Biochemist: The target is a DUF2508 domain-containing protein from Syntrophomonas, possibly just one domain of it: MKICATIWDWACNYLVLKEDDESKKEVSLEDMLQDAHREVQEAENLFARVEDEEMIDYAILNLQAAEKRYNYLLKIMKEQGKAEESLES

The starting minibinder is: NSPKVKAAIETIRSILIDFLRYGKADPVLKEEVARLINEIKEEDPEAGRRLEKLFIRVLKRLQ

Where do they meet?

Structural biologist: The binder's helices 1 and 3 lie against a mostly helical site. The target offers a hydrophobic patch of F47, I56, I60 and L63, bordered by acidic E44, E51, E53, D57 and E67. Every structure and binding effect here is a computer prediction, with nothing measured.

Biochemist: Call the best design so far the template. In helix 1, binder I12 has no steady target contact. Suppose I12→V were present. Would binding suffer?

Structural biologist: No, it is predicted to be about as good. Valine also stays off the target, so the missing methyl group probably matters little, although binder L20 loses contact with target F47. The template stays.

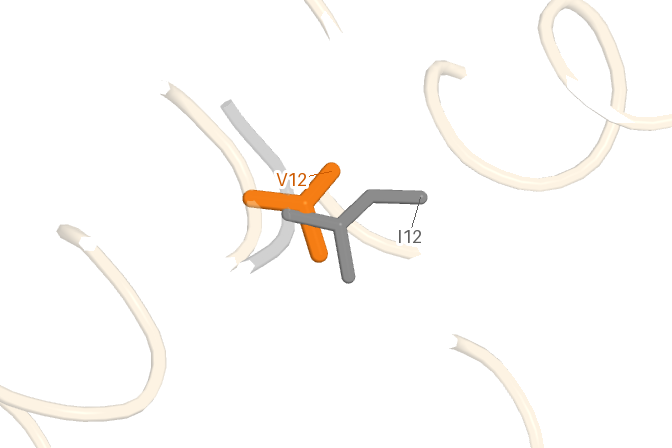
The binder's I12→V replacement, with the old side chain gray and the new one orange; target residues, blue in the close-ups, are too distant to appear. Dashes in these pictures mark polar contacts in a single prediction; a bond that most other predictions lack is treated as absent in the text.

Biochemist: Binder I17, in helix 1, rests against target E44, F47 and L63. Which way, if any, would I17→L move binding?

Structural biologist: Sharply downward, in the prediction, with no reliable bound arrangement. Leucine is just as large and greasy but branches farther from the backbone, so shape seems to matter here.

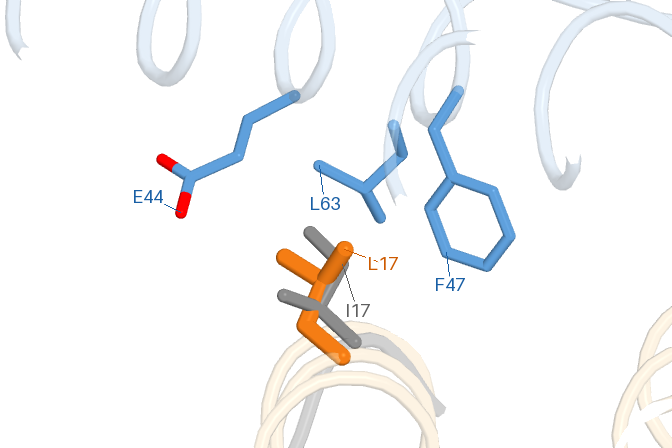
Binder I17→L with target E44, F47 and L63.

Biochemist: In the same helix, L16 touches target F47, while R21 forms salt bridges with target E44 and E67. Imagine the template with L16→M and R21→K. How would affinity compare?

Structural biologist: Predicted affinity is lower. M16 still touches F47. K21 contacts E67, with a backbone hydrogen bond, but both salt bridges vanish. New contacts from binder L20 and R61 to target Q64, and from R61 to target L61, don't compensate. Lysine may span the two acids less well than arginine's broad tip, but methionine could share the blame.

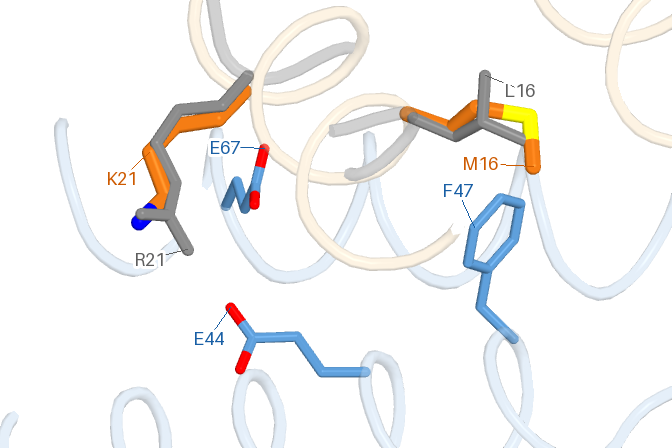
Binder R21→K and L16→M with target E44, F47 and E67.

Biochemist: Binder A8, in helix 1, makes no lasting contact with the target. Would A8→K give a poorer binder?

Structural biologist: No, a better one by prediction, and it becomes the template. K8 makes no lasting contact either, so contacts don't explain the gain. Extra positive charge might suit this acidic site from a distance.

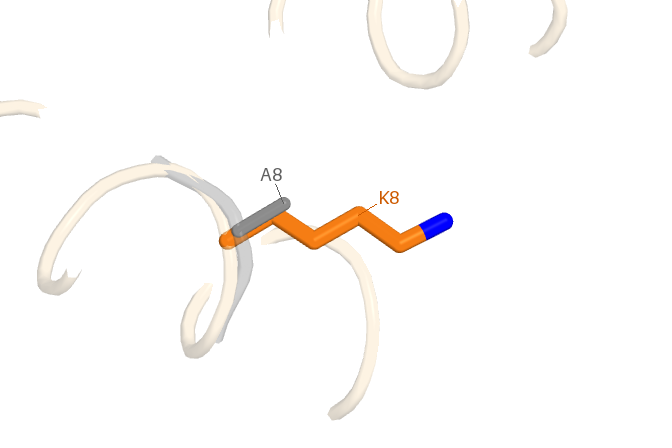
Binder A8→K, with no target residue near enough to draw.

Biochemist: In helix 3, binder R57 lies against target I56 and pairs with target D57, while V58 touches target F47 and I60. Where would R57→H with V58→W send binding?

Structural biologist: Far downward, computationally, with no convincing complex. Mostly neutral histidine would likely lose the salt bridge, and tryptophan may crowd the patch. This round can't separate them.

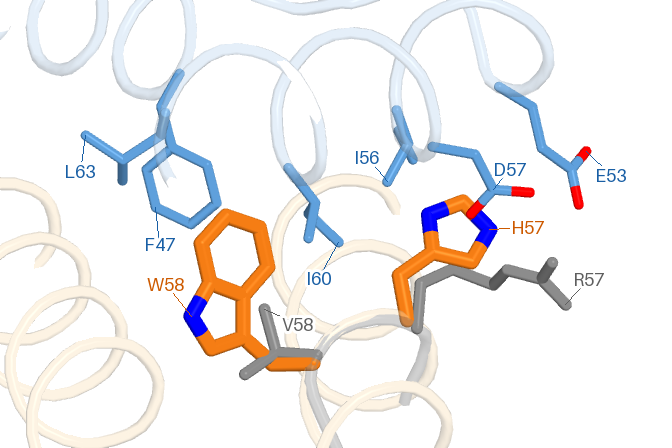
Binder R57→H and V58→W, overlaid on the earlier pose, with target F47, E53, I56, D57, I60 and L63.

Biochemist: Binder R13, in helix 1, touches target A48 and hydrogen-bonds to its backbone. How would a version with R13→H compare?

Structural biologist: Its predicted affinity is much higher, making it the new template. H13 keeps the contact with A48 and gives up the hydrogen bond. A compact ring may settle there more easily than a long, flexible arginine, though contacts alone don't account for so large a gain.

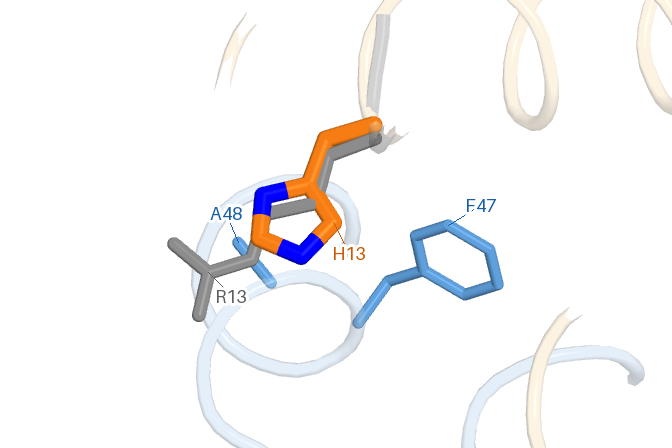
Binder R13→H with target F47 and A48.

Biochemist: Binder E10, also in helix 1, has no regular partner on the target. Would E10→A weaken binding?

Structural biologist: No, the prediction is about the same, and the template stands. Alanine has no partner either. Simply making the binder less negative apparently isn't enough.

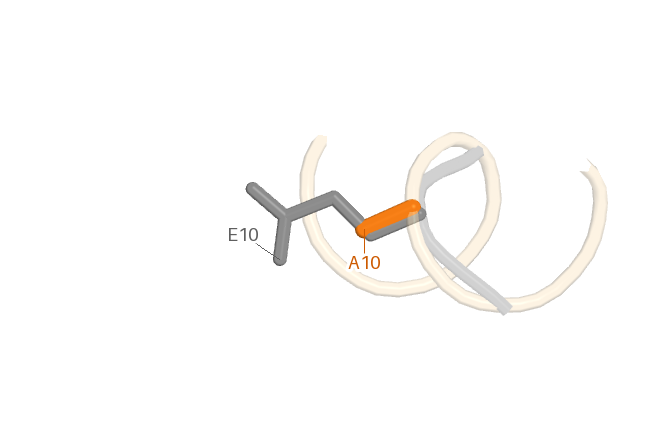
Binder E10→A, with no target residue within drawing range.

Biochemist: Back to binder R57, which touches target I56 and bridges to target D57. In what direction would R57→Y move binding?

Structural biologist: Downward, as modelled. Tyrosine touches target E53, I56 and D57 and hydrogen-bonds to E53, but the salt bridge goes, as does binder V58's contact with target I60. A neutral ring seems a poor substitute for a positive charge beside these acids.

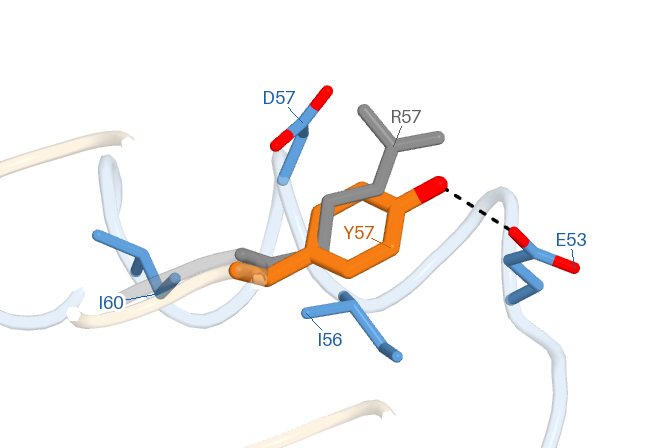
Binder R57→Y with target E53, I56, D57 and I60.

Biochemist: In the template, helix 1's L20 sits against target F47, I60 and Q64. Imagine only L20→I differing. What of affinity?

Structural biologist: It is expected to be comparable, so leucine stays. Isoleucine keeps those partners and adds target L63, while binder R61 loses its hydrogen bond to Q64. This spot seems less particular about branching than binder position 17.

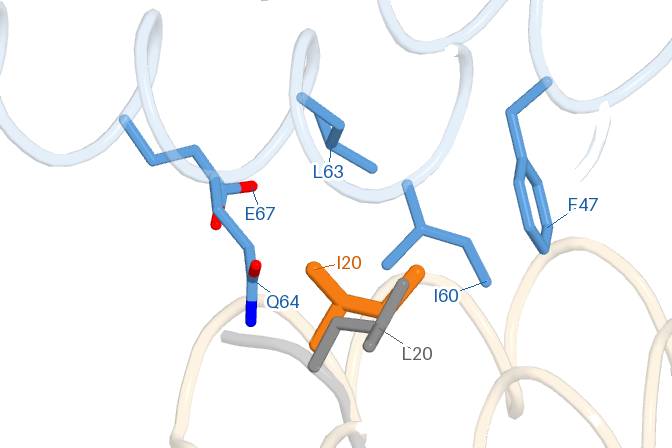
Binder L20→I with target F47, I60, L63, Q64 and E67.

Biochemist: Binder R21 bridges target E44 and E67. Suppose R21→E were present. Would the binder be poorer?

Structural biologist: Yes, far poorer in the prediction, and no dependable pose emerges. Glutamate would put a negative charge between two others, presumably turning attraction into repulsion.

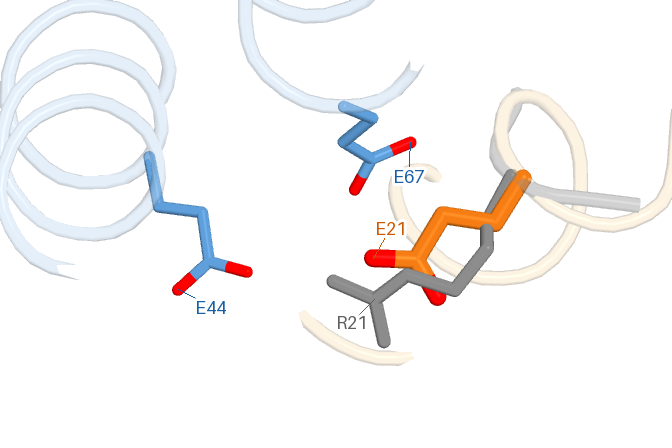
Binder R21→E, superimposed on the earlier pose, with target E44 and E67.

Biochemist: Return to binder I17, against target E44, F47 and L63. Which way would I17→Y take binding?

Structural biologist: Steeply down, by computation, without a credible docked structure. Tyrosine may be too bulky, and since leucine also fares badly, the space seems closely matched to isoleucine.

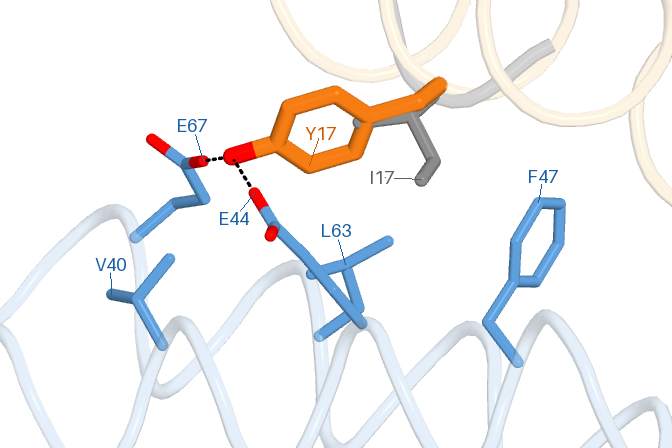
Binder I17→Y with target V40, E44, F47, L63 and E67.

Biochemist: Binder V58 meets target F47 and I60. How would a version with just V58→I compare?

Structural biologist: Its predicted affinity is much lower. Isoleucine touches the same two residues, so the partners offer no explanation. Perhaps the fit is too tight for even one more carbon.

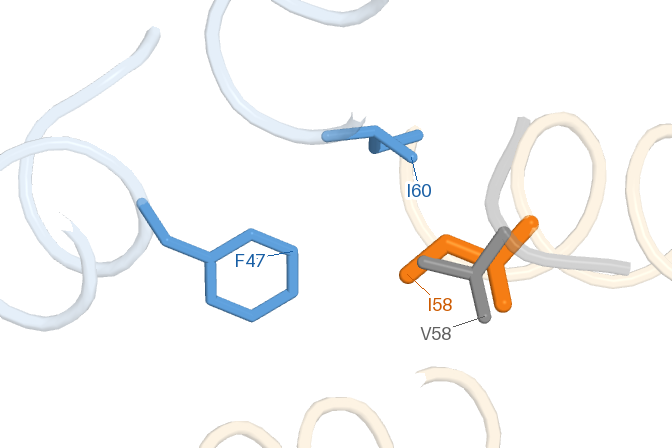
Binder V58→I with target F47 and I60.

Biochemist: In helix 3, binder R50 touches target E51, and binder R61 touches target I60 and hydrogen-bonds to target Q64. Would R50→H with R61→F hurt?

Structural biologist: No, predicted binding is about level, and the template is unchanged. H50 stays on E51 and hydrogen-bonds to the backbone of target V50. F61 loses the hydrogen bond but lies against target I60, L61 and Q64. Both positions may be tolerant, or their effects may cancel.

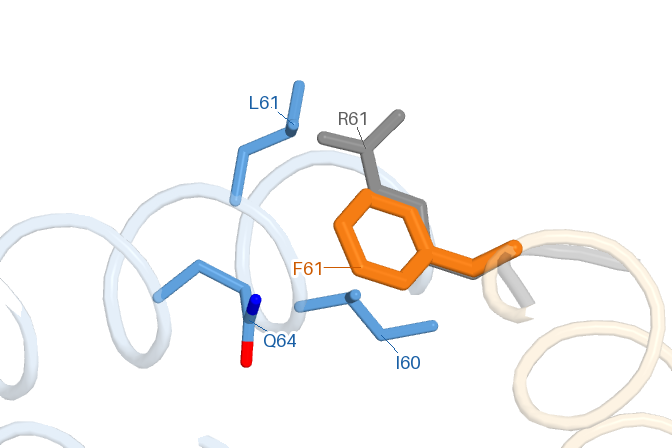
Binder R61→F with target I60, L61 and Q64.

Biochemist: Again take binder V58, on target F47 and I60. Where would V58→F move binding?

Structural biologist: Far downward in the prediction, which finds no trustworthy pose. Alongside isoleucine and the pair containing tryptophan, this suggests there is little room beyond a valine.

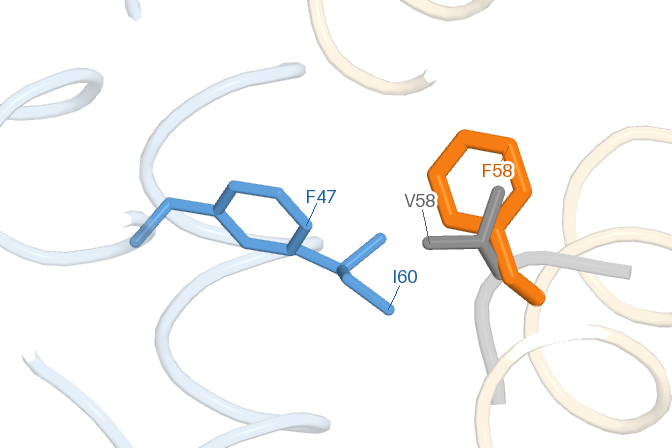
Binder V58→F with target F47 and I60.

Biochemist: Binder L20 contacts target F47, I60 and Q64. Imagine L20→R. How would affinity compare?

Structural biologist: Computed affinity is much lower, and the binder docks differently. Arginine now touches target F47 and I56 and hydrogen-bonds to the backbone of target F47 and V50. The original hydrophobic spot probably accepts leucine or isoleucine but can't accommodate a long, charged side chain.

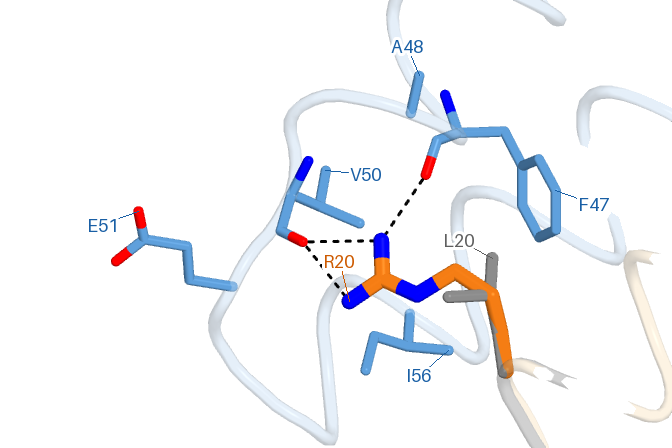
Binder L20→R, with the old binder overlaid on the new pose, beside target F47, A48, V50, E51 and I56.

Biochemist: Binder H13 touches target A48, and L54, in helix 3, touches target F47 and I56. Would H13→L with L54→V make a poorer binder?

Structural biologist: Yes, a far poorer one is predicted, with no well-defined complex. Leucine may not reproduce the ring's fit, or valine may be too short to reach the patch. Either or both could be responsible.

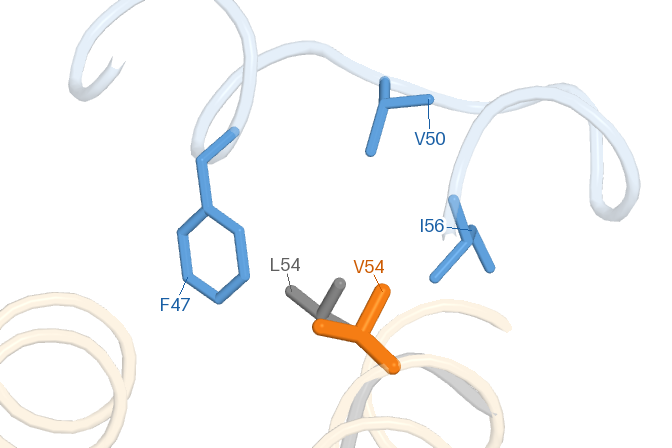
Binder L54→V, placed on the earlier pose, with target F47, V50 and I56.

Biochemist: Binder R57 still has target I56 and its salt bridge to target D57. Which way would R57→I push binding?

Structural biologist: Strongly downward, as modelled. Isoleucine contacts target E51, D52, E53 and I56. Binder R61 takes over the bridge to D57 but loses its hydrogen bond to target Q64, and binder V58 leaves target I60. As with tyrosine, removing the charge seems to unsettle helix 3.

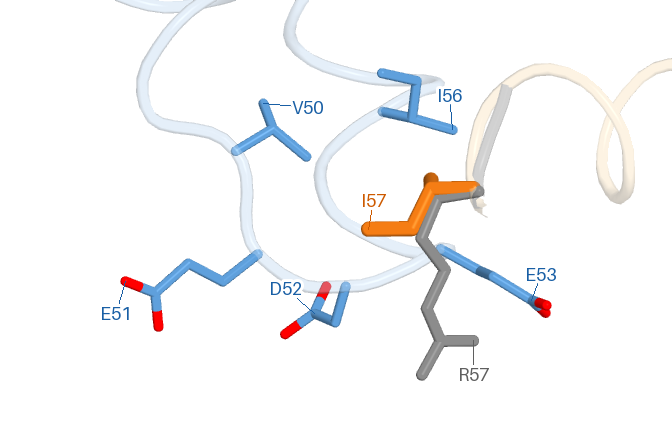
Binder R57→I, with the old binder superimposed on the new pose, beside target V50, E51, D52, E53 and I56.

Biochemist: Binder F19, in helix 1, has no steady target contact, while L54 rests on target F47 and I56. Imagine F19→M with L54→K. How would affinity compare?

Structural biologist: Predicted affinity is higher, and both enter the template. M19 stays off the target. K54 lies along target F47, V50 and I56 and hydrogen-bonds to the backbone of target F47, A48 and V50. Binder H13 also gains target F47, binder K53 gains target I56, and binder R50 forms a salt bridge with target E51.

Lysine's carbon chain probably preserves leucine's packing while its amine caps the carbonyls where the target helix turns into a loop. That would take a reach valine lacks. Still, neither replacement appears alone, so the credit belongs to the pair.

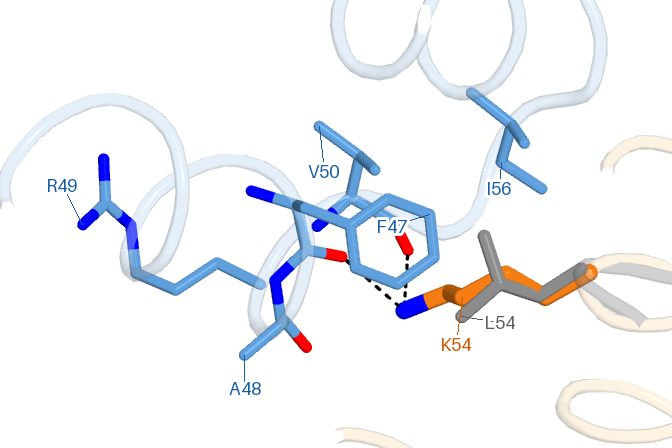
Binder L54→K with target F47, A48, R49, V50 and I56.

Biochemist: Which design comes out best overall?

Structural biologist: The one carrying A8→K, R13→H, F19→M and L54→K. It is predicted to bind far better than the start, with a confidently modelled interface: NSPKVKAKIETIHSILIDMLRYGKADPVLKEEVARLINEIKEEDPEAGRRLEKKFIRVLKRLQ

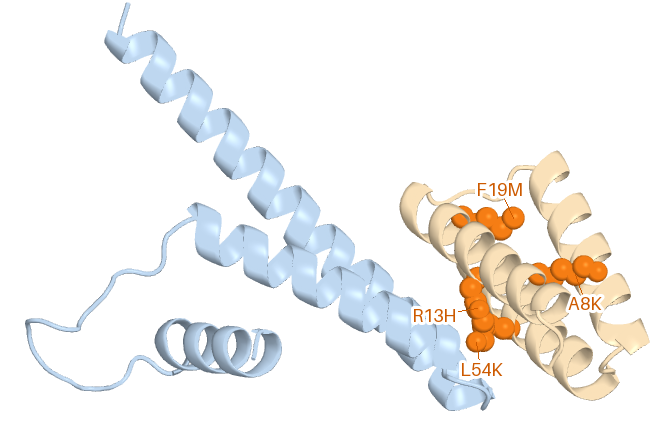
The final complex, with the target pale blue, the binder pale orange and side chains that differ from the start as orange spheres.

Biochemist: So what does this target want from a binder?

Structural biologist: The predictions favor closely fitted hydrophobic side chains around target F47, supplied by binder L16, I17, L20 and V58. Position 17 prefers isoleucine, 58 prefers valine, and 20 accepts leucine or isoleucine.

Around that core, they favor binder R21 facing target E44 and E67, and binder R57 facing target E53 and D57. Histidine at binder position 13, beside target A48, gives the largest predicted gain. They also favor binder K54 reaching the target backbone near V50, with the caveat that it comes with M19, and K8 for reasons that remain unclear. Binder positions 10 and 12 look forgiving, as do 50 and 61 when changed together.

They argue against reshaping binder position 17, enlarging 58, putting arginine at 20, placing an acid at 21 or removing the positive charge at 57.